# Reading an antibody interface on ribosomal protein bS18

The target was bS18, a small ribosomal subunit protein from Petrotoga mobilis. Its site combined helices and loops, with basic side chains around a hydrophobic stretch near the C-terminus.

Target sequence: MAYVKKERKRIKKCKLCRDNVEYIDYKDVRKLKEFMNDKGKILPKRINGNCAKHQRMVRTAIQRARKMMLVPYVNE

Starting antibody Fv: VH: QITLKESGPTLVKPTQTLTLTCTFSGFSLDTDYIGISWIRQPPGKALEWLASIAAMDLKKYNPSLKSRLTVTKDTSKNQVVLTMTNMDPVDTATYYCARLFKLRFDYWGQGTLVTVSS VL: DIQMTQSPSSLSTSVGDRVTITCRASQDELIRVAWYQQKPGKAPKLLIYDDSKLESGVASRFSGSGSGTDFTFTISSLQPEDVATYFCQQFFNGLSTFGQGTKLEIK

A model of the two together, with the target as the first chain:
Amino acid sequence: MAYVKKERKRIKKCKLCRDNVEYIDYKDVRKLKEFMNDKGKILPKRINGNCAKHQRMVRTAIQRARKMMLVPYVNE
Amino acid sequence: QITLKESGPTLVKPTQTLTLTCTFSGFSLDTDYIGISWIRQPPGKALEWLASIAAMDLKKYNPSLKSRLTVTKDTSKNQVVLTMTNMDPVDTATYYCARLFKLRFDYWGQGTLVTVSS
Amino acid sequence: DIQMTQSPSSLSTSVGDRVTITCRASQDELIRVAWYQQKPGKAPKLLIYDDSKLESGVASRFSGSGSGTDFTFTISSLQPEDVATYFCQQFFNGLSTFGQGTKLEIK
Repeated sequence: MAYVKKERKRIKKCKLCRDNVEYIDYKDVRKLKEFMNDKGKILPKRINGNCAKHQRMVRTAIQRARKMMLVPYVNE
Repeated sequence: QITLKESGPTLVKPTQTLTLTCTFSGFSLDTDYIGISWIRQPPGKALEWLASIAAMDLKKYNPSLKSRLTVTKDTSKNQVVLTMTNMDPVDTATYYCARLFKLRFDYWGQGTLVTVSS
Repeated sequence: DIQMTQSPSSLSTSVGDRVTITCRASQDELIRVAWYQQKPGKAPKLLIYDDSKLESGVASRFSGSGSGTDFTFTISSLQPEDVATYFCQQFFNGLSTFGQGTKLEIK
């Protein structure tokens, strides 16, 4: 079997890409909560189903929300 | 050392505006995870959070009182000011300022009793 | 807006007894609970934060536990100096609420 077509369509499982999300509001606590576990840790990319770009946006928004005391900070 | 102290009038007439100042030392409001909060306590009753102010001038207010409350800061003087409009005798309470650190109040002023009476 | 329902409202017990105070959150959100002790005429003192972490300088007989909506504060062996009112507190979305308080007395 030759390499004829390599589908990278697993990245299309990123729901943020499907919804054409270009901005994640750090003040939208309920939305950010979808990317966190019950202890306030950021869920891994594979669990969130995000592409690398959107996972970085999620992390940045959550870290900012932590600094502004809108969501819990996890001490490690 | 971290300290906070409330100052302002101790007697206010109904309908007047209360202005309280929290003077603090030993930390900066420009620091991540740090804010100043106002909490009051009517005599013999529960604590009630009023307002918080944090870095980037982020402000939050108790929703049941937000139309009456304003919180501001002056970082050059290490001060936070609470203003509460249309005071009523039920607002008689000890008013505290406290440091908000990572979702908890770790340092408190001694409090100031404000009596609202004719 | 998250309400914290604290129980009991008062408790009278003996030196050496185990004391348990509970707080229940009205919603299952990402909250962190802190517990405060307040003696008459004094400002509250932080004892427990992040549900179960002991504040520096606080006696080890004080502990906290819980998650989700149910949180518990425990004094393993009551001492005379523990006579006070105890409050739970939470933050969510930058807003905070306290429980109604539990007045602890010695028989």

HC and LC mark the binder's heavy and light chains, each numbered sequentially. All structures and binding effects here were computed, not measured.

## Candidate 1

Leucine in place of HC Ala54 and aspartate in place of HC Met56 were predicted to strengthen binding, and both CDR-H2 changes were kept. Alanine had only grazed target Met69, whereas leucine packed against Met68 and Met69; aspartate retained the Met68 contact. Extra hydrophobic burial may have helped, though neither change was tested alone.

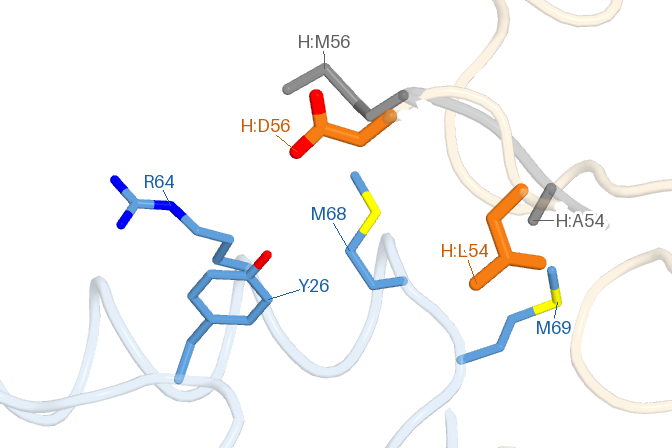
HC positions 54 and 56 (old side chains gray, new leucine and aspartate orange) with target Arg64, Met68 and Met69 (blue). The close-ups each come from a single predicted structure, whose polar contacts are dashed; some don't hold up in repeat predictions, and the text doesn't count them.

## Candidate 2

Glycine in place of HC Leu58 and lysine in place of LC Gly94 gave a large predicted loss against the best design so far. No reliable pose emerged. Glycine removed a side chain that had rested on target Leu70, while lysine may have crowded CDR-L3 against Met69 and Leu70.

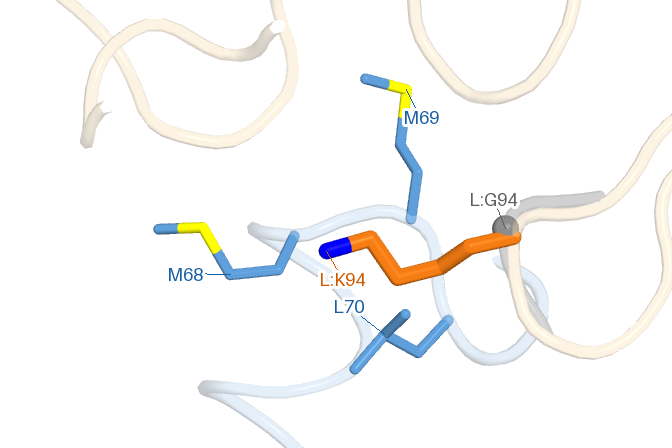
Lysine in place of LC Gly94, overlaid on the earlier pose, with target Met68, Met69 and Leu70.

## Candidate 3

With leucine in place of both HC Phe101 and LC Glu29, this candidate was expected to be a far weaker binder. Its placement was uncertain. Phenylalanine had scarcely touched target Met69, but glutamate had formed salt bridges with Arg30 and Lys33, which leucine could not replace.

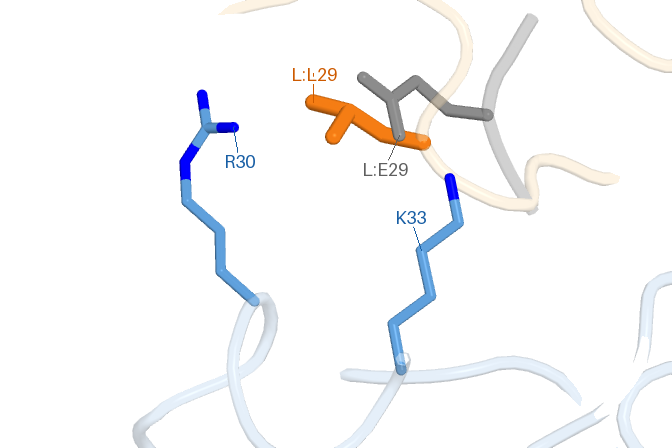
Leucine in place of LC Glu29, with target Arg30 and Lys33.

## Candidate 4

Glutamate in place of HC Asp32 and phenylalanine in place of LC Asn93 were predicted to weaken binding. Glutamate preserved the salt bridge to target Lys67. Phenylalanine still met target Val29, but the backbone hydrogen bond to Leu70 and some neighboring packing disappeared, suggesting that CDR-L3 had shifted.

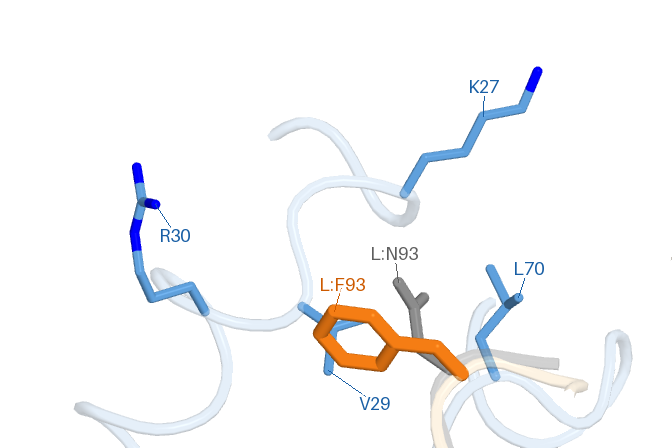
Phenylalanine in place of LC Asn93, with target Val29 and Leu70.

## Candidate 5

Glutamate in place of HC Asp56 and alanine in place of LC Ser96 brought a predicted gain and were carried forward. The longer acid reached target Arg64 while staying against Met68, which HC Ala55 now also contacted. This plausibly outweighed a lost salt bridge between HC Asp32 and target Lys67. Neither residue at LC 96 made steady target contact.

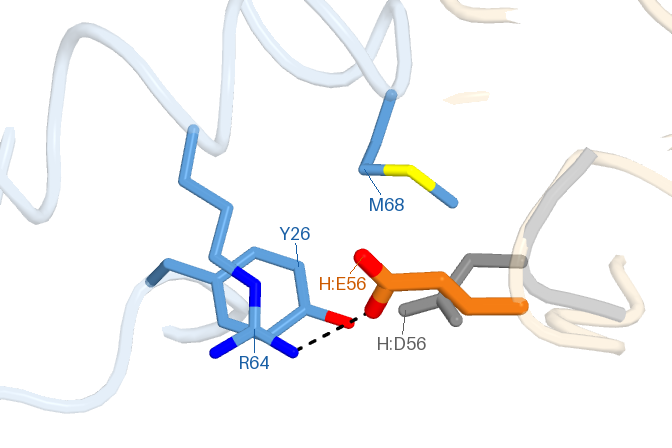
Glutamate in place of HC Asp56, with target Tyr26, Arg64 and Met68.

## Candidate 6

Serine in place of LC Arg32 and leucine in place of LC Phe92 were far inferior by the score. Serine lost arginine's hydrogen bond to the target Lys39 backbone and its packing on Pro72. Phenylalanine had covered target Val29 and Lys33; leucine merely brushed Lys33. Both replacements seemed to lack reach.

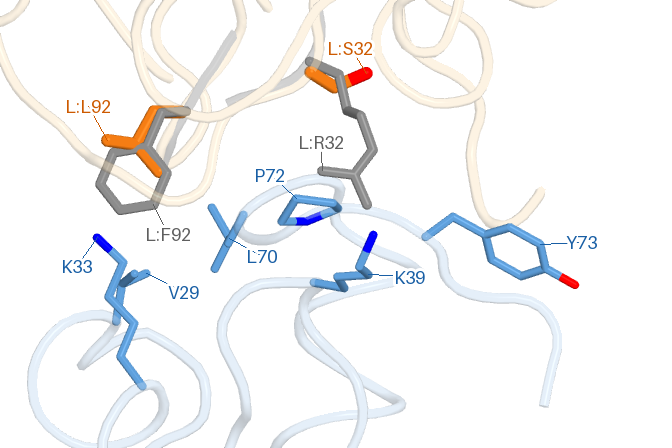
Serine at LC 32 and leucine at LC 92, with target Val29, Lys33, Lys39 and Pro72.

## Candidate 7

Phenylalanine in place of HC Leu103 and serine in place of LC Phe92 produced a predicted loss. The new CDR-H3 ring kept target Met69 and Pro72 and added Val71 and Tyr73. However, serine let go of target Val29 and Lys33, and LC Arg32 switched its hydrogen bond from target Lys39 to Tyr73. The added packing apparently did not compensate.

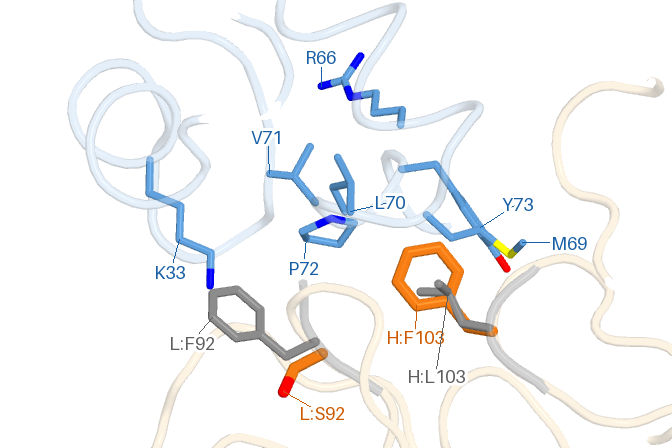
Phenylalanine at HC 103 and serine at LC 92, with target Lys33, Met69, Val71, Pro72 and Tyr73.

## Candidate 8

With isoleucine in place of LC Leu30 and leucine in place of LC Phe92, the design was expected to be a weaker binder. Isoleucine, branching nearer the backbone, kept target Asp38, Gly40 and Pro72 but lost Lys33 and Met36. Leucine made only glancing contacts, so both changes thinned the packing around target Lys33.

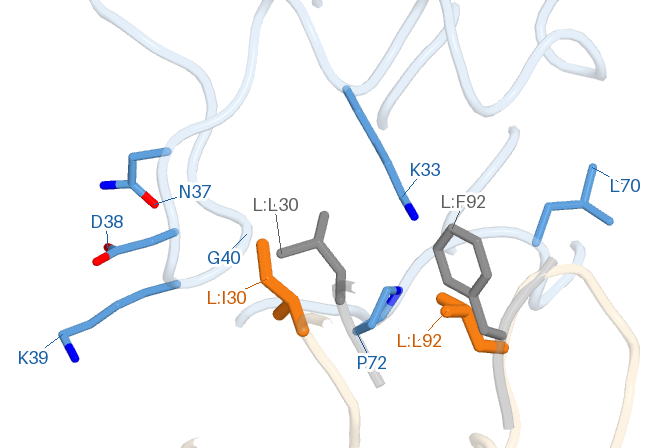
Isoleucine at LC 30 and leucine at LC 92, with target Lys33, Asp38, Gly40 and Pro72.

## Candidate 9

Phenylalanine in place of HC Leu58 and alanine in place of LC Gly94 left predicted binding about the same and were not adopted. The ring retained target Met68 and Leu70 and added Lys27, while alanine preserved the backbone hydrogen bond to Met69. Both positions appeared to tolerate modest growth.

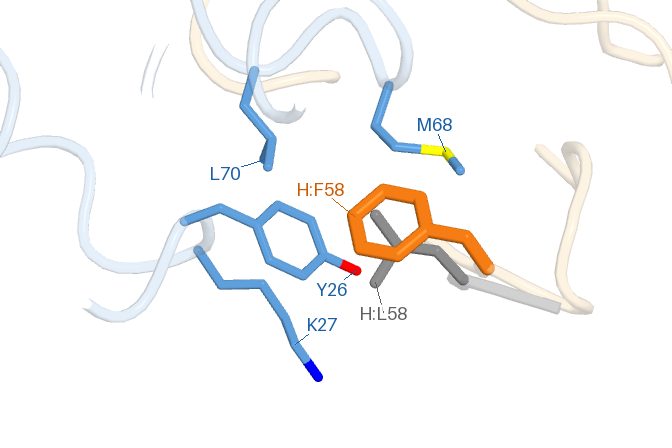
Phenylalanine in place of HC Leu58, with target Lys27, Met68 and Leu70.

## Candidate 10

Glutamate in place of HC Tyr33 and aspartate in place of LC Glu29 were inferior by the score. In CDR-H1, glutamate kept the backbone bond to target Lys67 and hydrogen-bonded to Tyr73, but lost tyrosine's packing on Arg66. Aspartate still paired with target Lys33. New polar contacts may have been a poor substitute for aromatic surface.

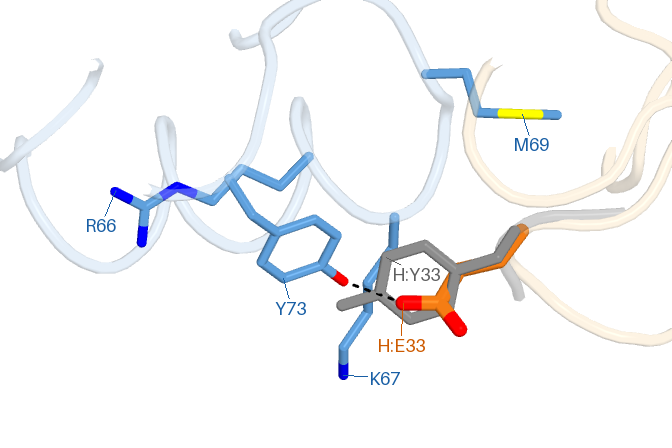
Glutamate in place of HC Tyr33, with target Arg66, Lys67 and Tyr73.

## Candidate 11

Serine in place of HC Leu58 and tyrosine in place of LC Glu29 were predicted to weaken binding. Serine surrendered most of the packing on target Met68 and Leu70, and tyrosine lay against Lys33 without a salt bridge. HC Tyr33 also lost its backbone bond to target Lys67. Any of these could have contributed.

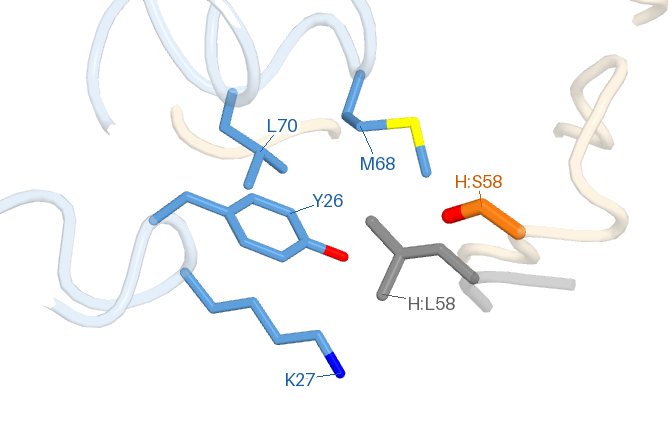
Serine in place of HC Leu58, with target Met68 and Leu70.

## Candidate 12

Isoleucine in place of HC Lys102 and phenylalanine in place of HC Leu103 caused a large predicted loss. Lysine had lightly touched target Met69 and Tyr73, and leucine had packed against Met69 and Pro72. Without a trustworthy new pose, contacts could not explain the result.

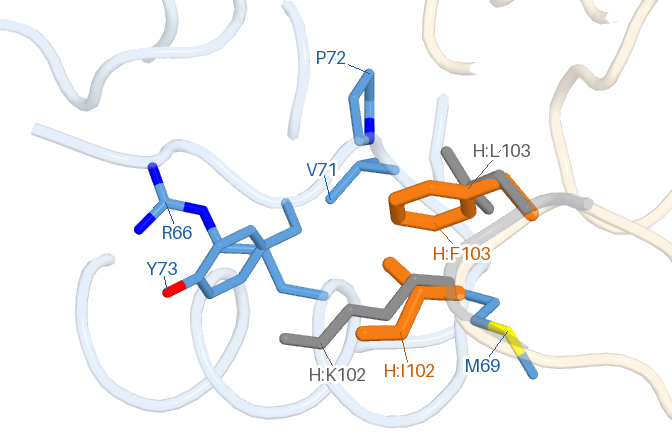
Isoleucine at HC 102 and phenylalanine at HC 103, overlaid on the earlier pose, with target Met69, Pro72 and Tyr73.

## Candidate 13

Valine in place of HC Leu58 and glutamine in place of LC Arg32 were expected to make a much weaker binder. The shorter valine lost target Met68 and Leu70, suggesting that hydrophobicity needed reach too. Glutamine kept target Pro72 but not the Lys39 hydrogen bond, and LC Gly94 lost its backbone bond to target Met69.

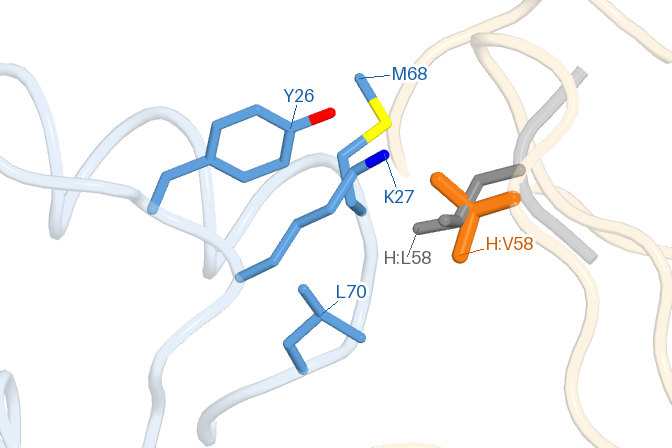
Valine in place of HC Leu58, with target Tyr26, Lys27, Met68 and Leu70.

## Candidate 14

With methionine in place of LC Phe91 and phenylalanine in place of LC Gly94, the candidate was far inferior by the score. It could not be placed confidently. Both original residues had engaged target Met69, through ring packing and a backbone hydrogen bond respectively. As with lysine earlier, LC 94 may have lacked room.

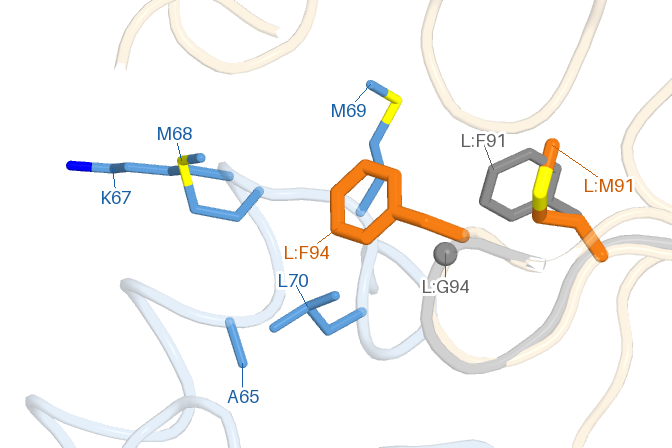
Methionine at LC 91 and phenylalanine at LC 94, overlaid on the earlier pose, with target Met68, Met69 and Leu70.

## Candidate 15

Glycine in place of LC Leu30 and glutamine in place of LC Asn93 were predicted to weaken binding sharply. Leucine had nestled among target Lys33, Met36, Asp38, Gly40 and Pro72, a surface that glycine left mostly uncovered. Glutamine kept target Val29 but, like phenylalanine before it, lost the backbone bond to Leu70.

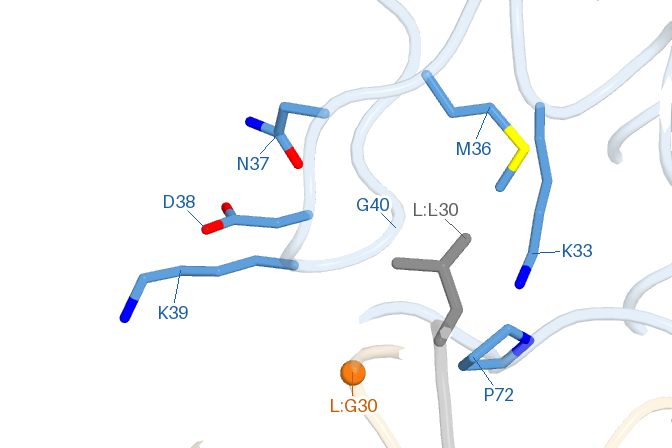
Glycine in place of LC Leu30, with target Lys33, Met36, Asp38 and Pro72.

## Candidate 16

Proline in place of HC Ala55 and aspartate in place of HC Glu56 were superior by the score and were kept. Both positions still contacted target Met68, and the Arg64 salt bridge survived. Elsewhere, HC Lys102 and LC Arg32 gained hydrogen bonds to target Tyr73, although HC Tyr33 lost its packing there. Proline may have stiffened CDR-H2, but the local contacts did not explain the gain.

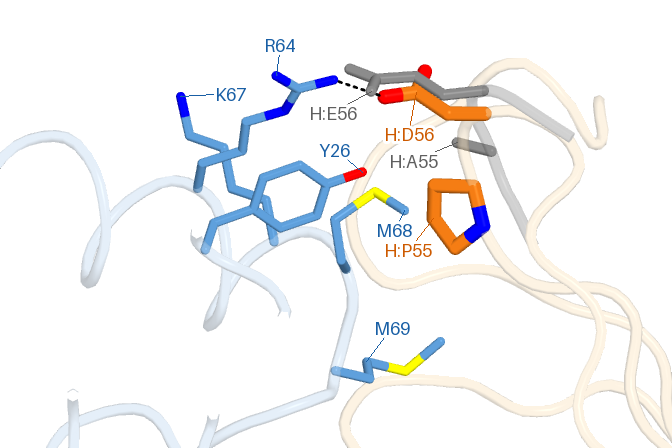
Proline at HC 55 and aspartate at HC 56, with target Arg64 and Met68.

## Candidate 17

Glutamate in place of HC Asp56 and serine in place of HC Leu103 made little predicted difference and were not kept. Glutamate retained target Arg64 and Met68 and added a hydrogen bond to Tyr26, while serine lost Met69, Pro72 and Tyr73. The effects may have cancelled, or both may have been small.

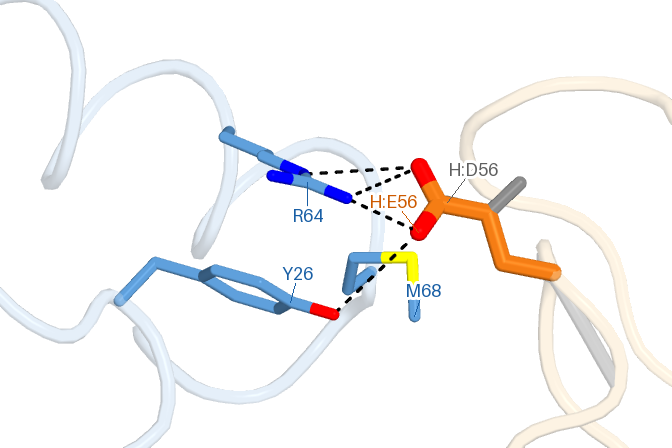
Glutamate in place of HC Asp56, with target Tyr26, Arg64 and Met68.

## What the predictions favored

Candidate 16 was best overall and was expected to be a far stronger binder than the start. It carried HC Leu54, Pro55 and Asp56, plus LC Ala96.

Final sequence: VH: QITLKESGPTLVKPTQTLTLTCTFSGFSLDTDYIGISWIRQPPGKALEWLASILPDDLKKYNPSLKSRLTVTKDTSKNQVVLTMTNMDPVDTATYYCARLFKLRFDYWGQGTLVTVSS VL: DIQMTQSPSSLSTSVGDRVTITCRASQDELIRVAWYQQKPGKAPKLLIYDDSKLESGVASRFSGSGSGTDFTFTISSLQPEDVATYFCQQFFNGLATFGQGTKLEIK

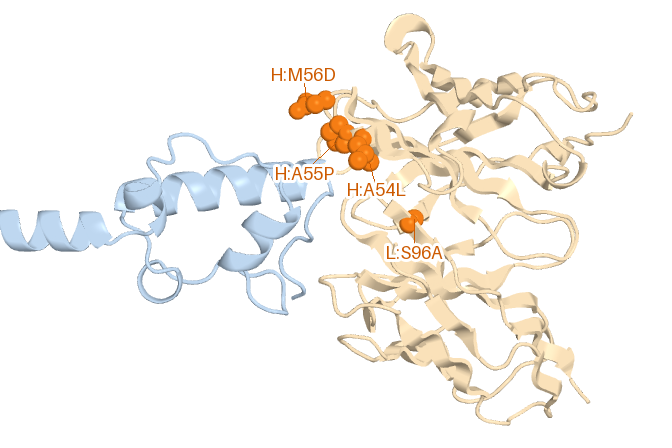
The final complex, target pale blue and binder pale orange, with side chains differing from the start as orange spheres.

Because changes came in pairs, individual preferences remained inferences. The predictions favored hydrophobic cover over target Met68 to Leu70, with leucine or phenylalanine at HC 58 and the retained LC Phe91. Nearby, they favored HC Leu54 and Pro55, with either acid at HC 56 facing target Arg64.

Around that core, they favored aromatic rings at HC 33 and LC 92, leucine at LC 30, an acid at LC 29 for target Lys33, and arginine at LC 32 to reach the target backbone. LC Asn93 and glycine or alanine at LC 94 supported backbone pairing with target Leu70 and Met69. The changes to avoid were bulk at LC 93 or 94, short side chains at HC 58 or LC 30 and 32, and removal of the LC 29 charge or LC 92 ring.